The binder covers a patch of the target made of one helix face and the loops beside it. The target is the DNA-binding-domain-containing protein of the methylated-DNA-[protein]-cysteine S-methyltransferase family from a Gammaproteobacteria bacterium, and the binder is an 86-residue miniprotein. All structures and binding outcomes here are computed predictions, not measurements.

Target: MKQSTENRKAVWSVIAQIPYGKVATYGQIATLAEIPGHARFVGHLLANLPDSSSLPWHRVVNSGGRITNPNSLAQAARLEDENVSCRDNRVSLKMHHWKL

Starting binder: MIKVIELKKPKSYRKLKKELGGNGIAIIKYEDNIIIVGFSKSDEVESVTVKSKYSKKLIKEIIEELEKENDPDLKPVIEVLKKELK

Q: The first step is K15Q/E44Y, in the binder's first helix and a loop, where neither old residue has a steady target contact. How does it affect the bound state?

A: The bound state is predicted to be greatly stabilised, and this becomes the working design. Neither new side chain holds a steady contact, though binder S12 gains a hydrogen bond to target E34 and some packing on target Q17 and P19 is lost. Neither substitution can be credited alone.

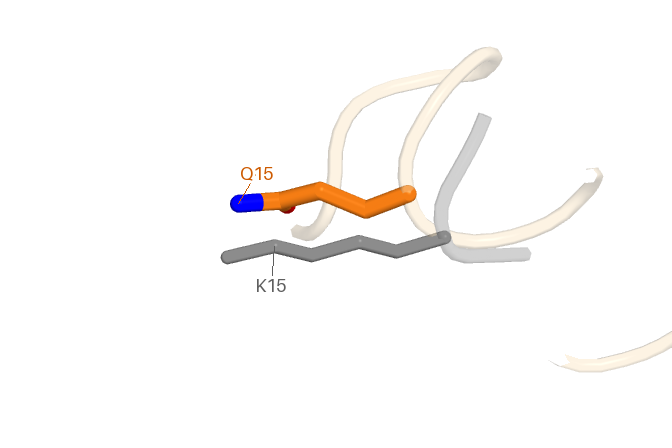
K15Q, with no target residue near enough to draw; close-ups show old side chains in gray, new ones in orange and target residues in blue. Throughout, dashed lines are the polar contacts of just the one model drawn; only those that persist from model to model count as bonds in the text.

Q: On the binder's fourth strand, E46 hydrogen-bonds to target S54, while S47 packs on target A16 and hydrogen-bonds to its backbone and to S54. Does E46D/S47N make the binder less effective?

A: Yes, much less effective in the prediction. D46 only grazes target W12, and N47 has no steady contact. The strand probably loses its anchoring, though the two effects cannot be separated.

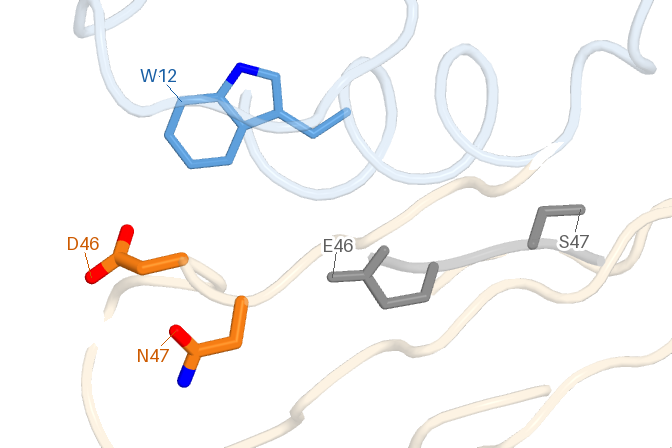
E46D/S47N, with target W12.

Q: Binder S52, in a loop, just brushes target Y20. Does S52G help the binder stick?

A: Yes, predicted binding improves, and S52G is kept. The glycine has no steady contact, but binder P10, Y13 and Y30 gain packing on target Q17, S13 and P19 respectively, while binder S12 lets go of target E34. A more flexible loop may let the binder settle differently.

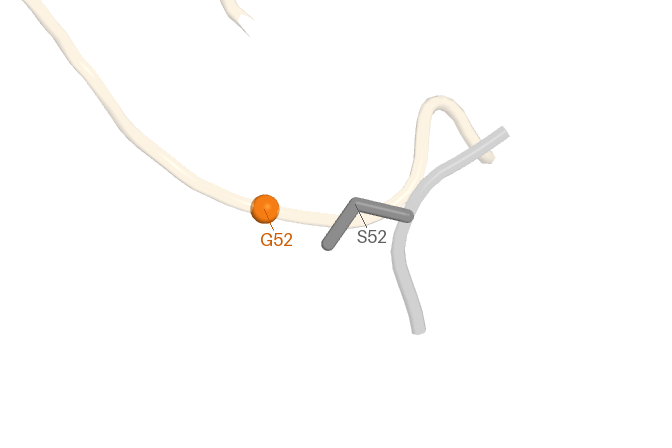
S52G, with no target residue near enough to draw.

Q: Binder I34, on the third strand, has no steady target contact. What does I34L do to the bound state?

A: It is predicted to destabilise it, so isoleucine stays. Leucine makes no steady contact either, leaving the loss unexplained by the interface.

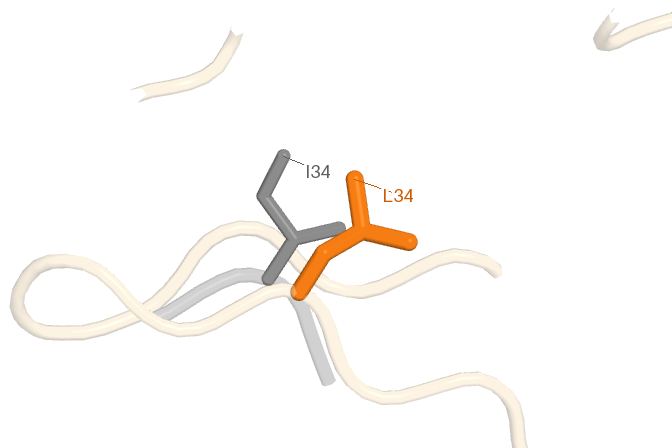
I34L, with no target residue near enough to draw.

Q: Binder V45 packs on target W12 from a loop. Does V45A weaken the binder?

A: Yes, predicted binding is far weaker. Alanine still touches W12, but binder S40 and S42 lose their backbone hydrogen bonds to target K9. Valine's bulk may hold this loop in position.

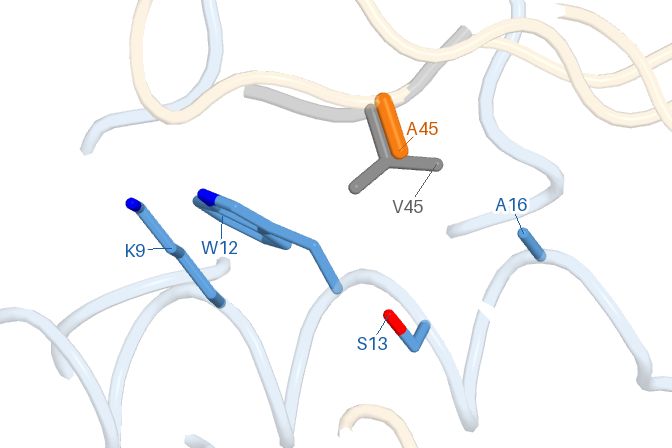
V45A, with target K9, W12, S13 and A16.

Q: Binder L16, in the first helix, lightly touches target S13 and Q17. Does L16K improve binding?

A: No, predicted binding is much worse, and no reliable bound arrangement emerges. A charge in place of this leucine may disturb the hydrophobic packing that supports the helix.

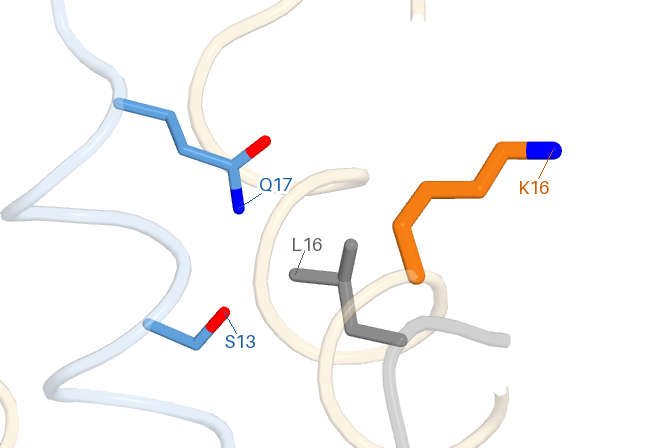
L16K, with target S13 and Q17.

Q: Binder I28, on the second strand, grazes target Q17. How does I28V affect the bound state?

A: It is strongly destabilised in the model, which cannot place the binder with confidence. Valine is only one carbon smaller, so a snug fit, perhaps within the binder itself, seems to matter here.

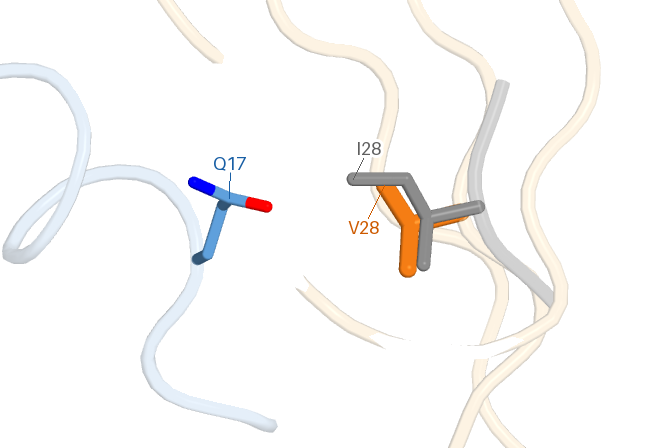
I28V, with target Q17.

Q: In the binder's loops, K8 has no steady contact and S40 makes a backbone hydrogen bond to target K9. Is the binder less effective with K8D/S40Y?

A: Yes, it is predicted to be less effective. Y40 keeps the backbone bond, but binder Y44, which by now packs on target W12, L49 and P50, loses that packing. The loop may shift, and either substitution could be responsible.

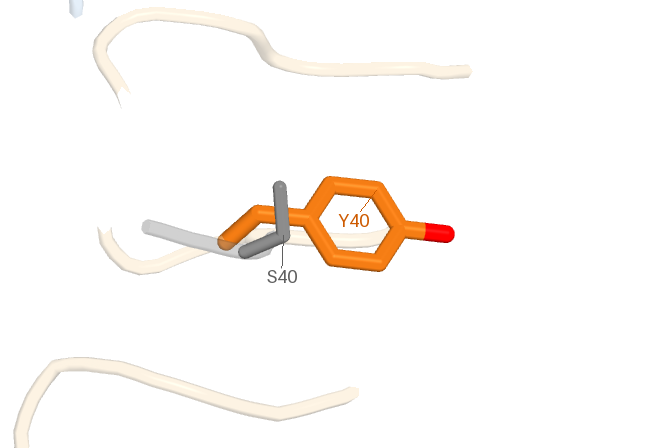
S40Y, with no target residue near enough to draw.

Q: Binder R14, in the first helix, forms a salt bridge with target E34. Does R14Y make the binder stick better?

A: No, predicted binding is far worse. Tyrosine packs on E34 in place of the salt bridge, binder Y13 gains a hydrogen bond to target E6, and binder Y44 comes off target W12 and L49. A rigid ring may fit poorly at this acidic edge.

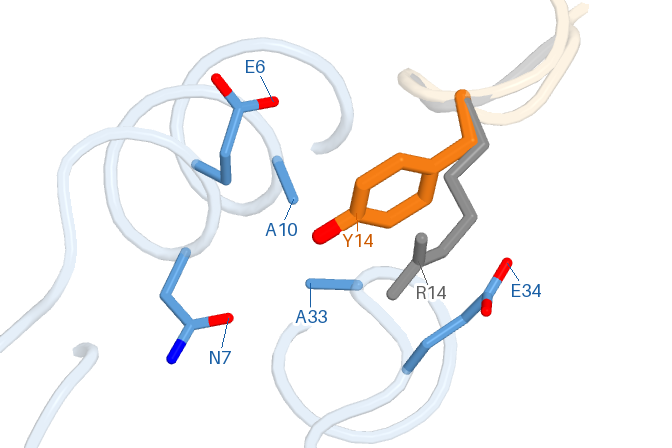
R14Y, with target E6, N7, A10, A33 and E34.

Q: Neither binder I34 nor I62, in the second helix, steadily touches the target. What is the impact of I34L/I62A on the bound state?

A: Its predicted stability is essentially unaltered, and the pair is not kept. Neither new residue makes a steady contact. Since I34L alone does worse, I62A may offset it, but the contacts do not show how.

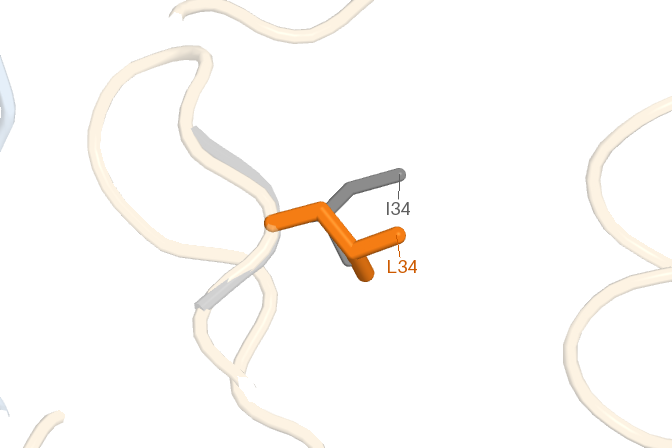
I34L from the I34L/I62A step, with no target residue near enough to draw.

Q: Binder E46 hydrogen-bonds to target S54. Does E46N make the binder less effective?

A: Yes, predicted binding is weaker. Asparagine only brushes target S53, S54 and L55. Like the aspartate tried earlier, it is shorter than glutamate, which suggests that reach matters here.

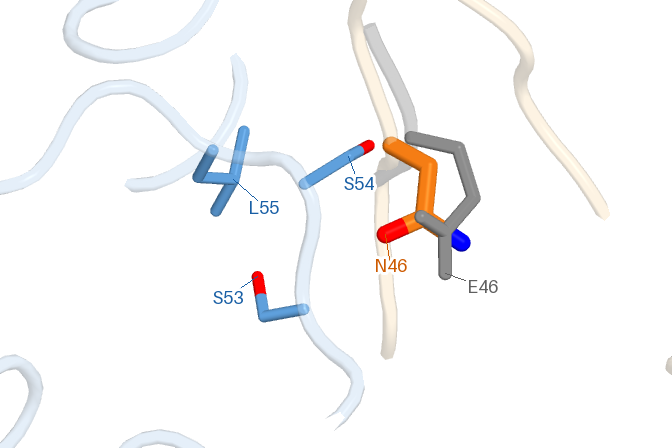
E46N, with target S53, S54 and L55.

Q: Binder E31 sits in the loop between the second and third strands, without a steady target contact. Does E31P help binding?

A: Yes, binding is predicted to improve, and E31P joins the working design. Proline makes no steady contact itself. However, binder Y30 gains a hydrogen bond to the backbone of target Q17, and binder N33 moves its packing from target P19 to Y20. Proline may stiffen the turn in a shape that presents these neighbours well.

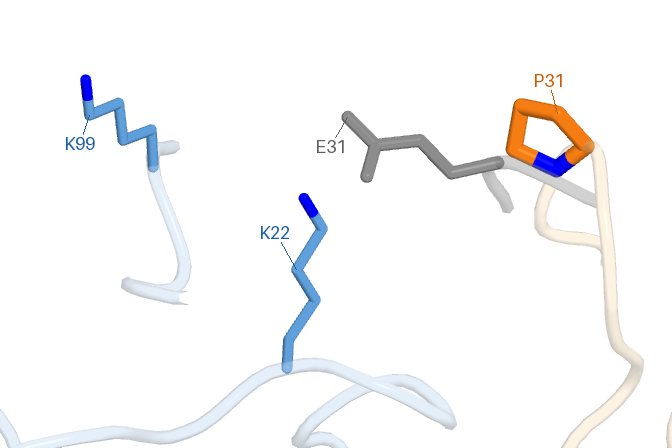
E31P, with target K22 and K99.

Q: Binder I35, on the third strand, packs on target Q17. How does I35L affect the bound state?

A: The model leaves it about as stable, and isoleucine is retained. Leucine packs on Q17 too, and binder S47 gains a hydrogen bond to the backbone of target A16. Either hydrophobic shape seems to serve.

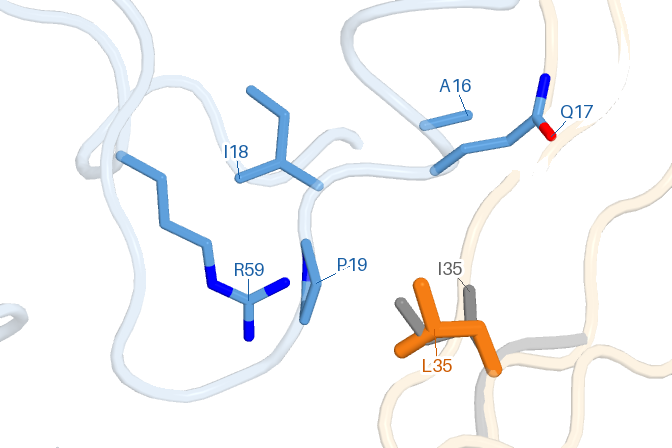
I35L, with target A16, Q17, I18, P19 and R59.

Q: Binder Y13, in the first helix, packs on target K9, A10 and S13. Does Y13T weaken the binder?

A: Yes, greatly, according to the prediction. Threonine still packs on K9 and A10, and it hydrogen-bonds to target S13 and the backbone of K9. These bonds apparently cannot replace a broad ring lying across the target helix.

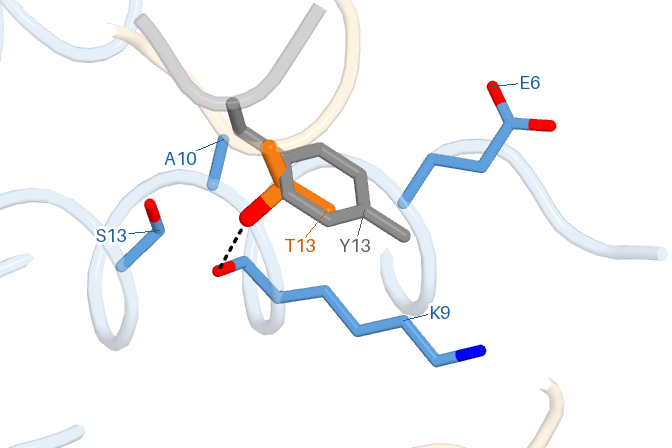
Y13T, with target E6, K9, A10 and S13.

Q: With binder Y13 resting on that same patch, does Y13K make the binder stick better?

A: No, predicted binding is far worse, with no dependable model of the complex. Lysine, like threonine, lacks the flat aromatic surface, and its charge may also be repelled by target K9.

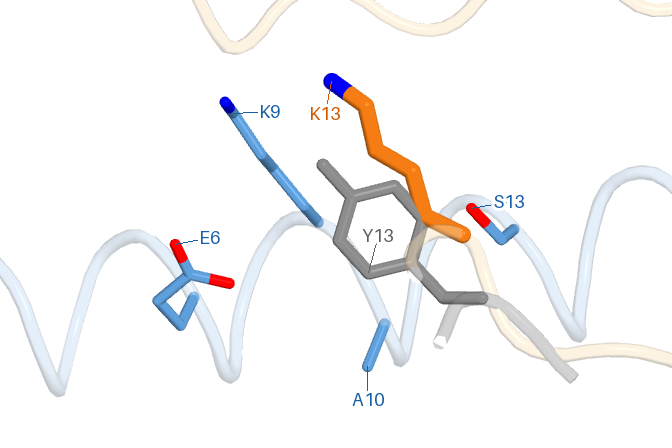
Y13K, with target E6, K9, A10 and S13.

Q: Binder T49, on the fourth strand, packs on target Y20 and R59 and hydrogen-bonds to R59. What does T49I do to the bound state?

A: It is predicted to destabilise it severely, leaving the binder's placement uncertain. Isoleucine is larger and has no hydroxyl, so it probably crowds the site while denying R59 a polar partner.

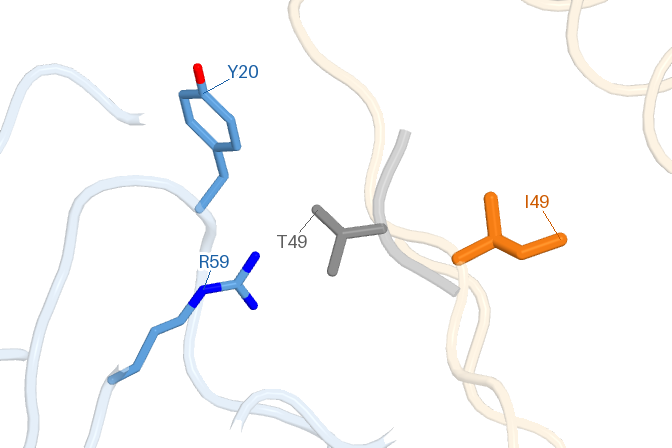
T49I, with target Y20 and R59.

Q: Binder R14 pairs with target E34 in a salt bridge. Is the binder less effective with R14Q?

A: No, it is predicted to be about equally effective, and arginine stays. Glutamine only grazes target E6 and E34, while binder E46 gains a hydrogen bond to the backbone of target S54. The salt bridge thus seems dispensable, and the loss with R14Y more likely comes from the ring than from the missing charge.

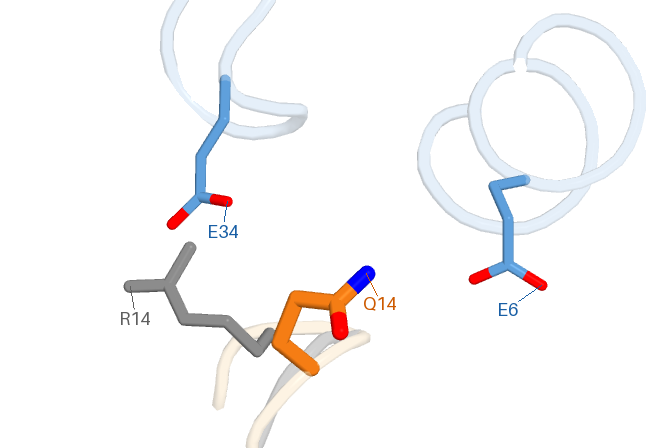
R14Q, with target E6 and E34.

The best design overall carries K15Q/E31P/E44Y/S52G. It is predicted to bind far better than the start, with a confidently modelled interface.

Final binder: MIKVIELKKPKSYRQLKKELGGNGIAIIKYPDNIIIVGFSKSDYVESVTVKGKYSKKLIKEIIEELEKENDPDLKPVIEVLKKELK

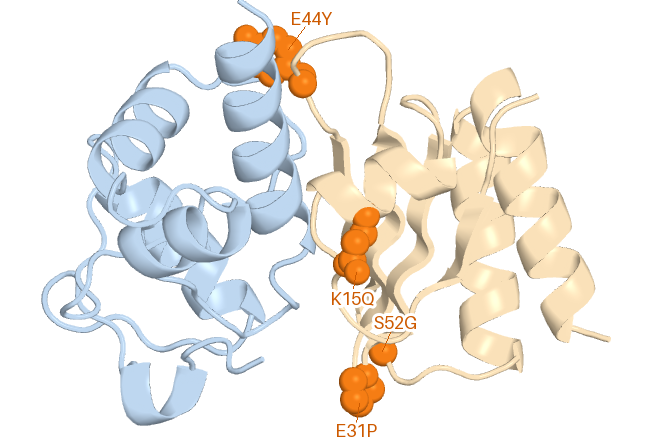
The whole final complex, with the target in pale blue, the binder in pale orange and the changed side chains as orange spheres.

On the target's helix, the predictions favor an aromatic ring at binder position 13 over K9, A10 and S13, valine at 45 against W12, and isoleucine or leucine at 35 against Q17. Binder L16 and I28 are best left intact despite their light contacts. In the final model, binder Y44 also covers target W12 and P50, while binder D43 and K17 form salt bridges with target R8 and E6.

Along the target's loops, the predictions favor polar side chains of the right length: binder E46 and S47 near target S54, and T49 against Y20 and R59. Facing target E34, a flexible arginine or glutamine serves at binder position 14. Proline at 31 and glycine at 52 appear to help indirectly, through loop shape.

The changes to avoid are shrinking binder position 28, 45 or 46, putting lysine at 13 or 16, and placing a bulky hydrophobic or aromatic side chain at 14 or 49. Extra hydrogen bonds are not predicted to make up for losing the ring at 13.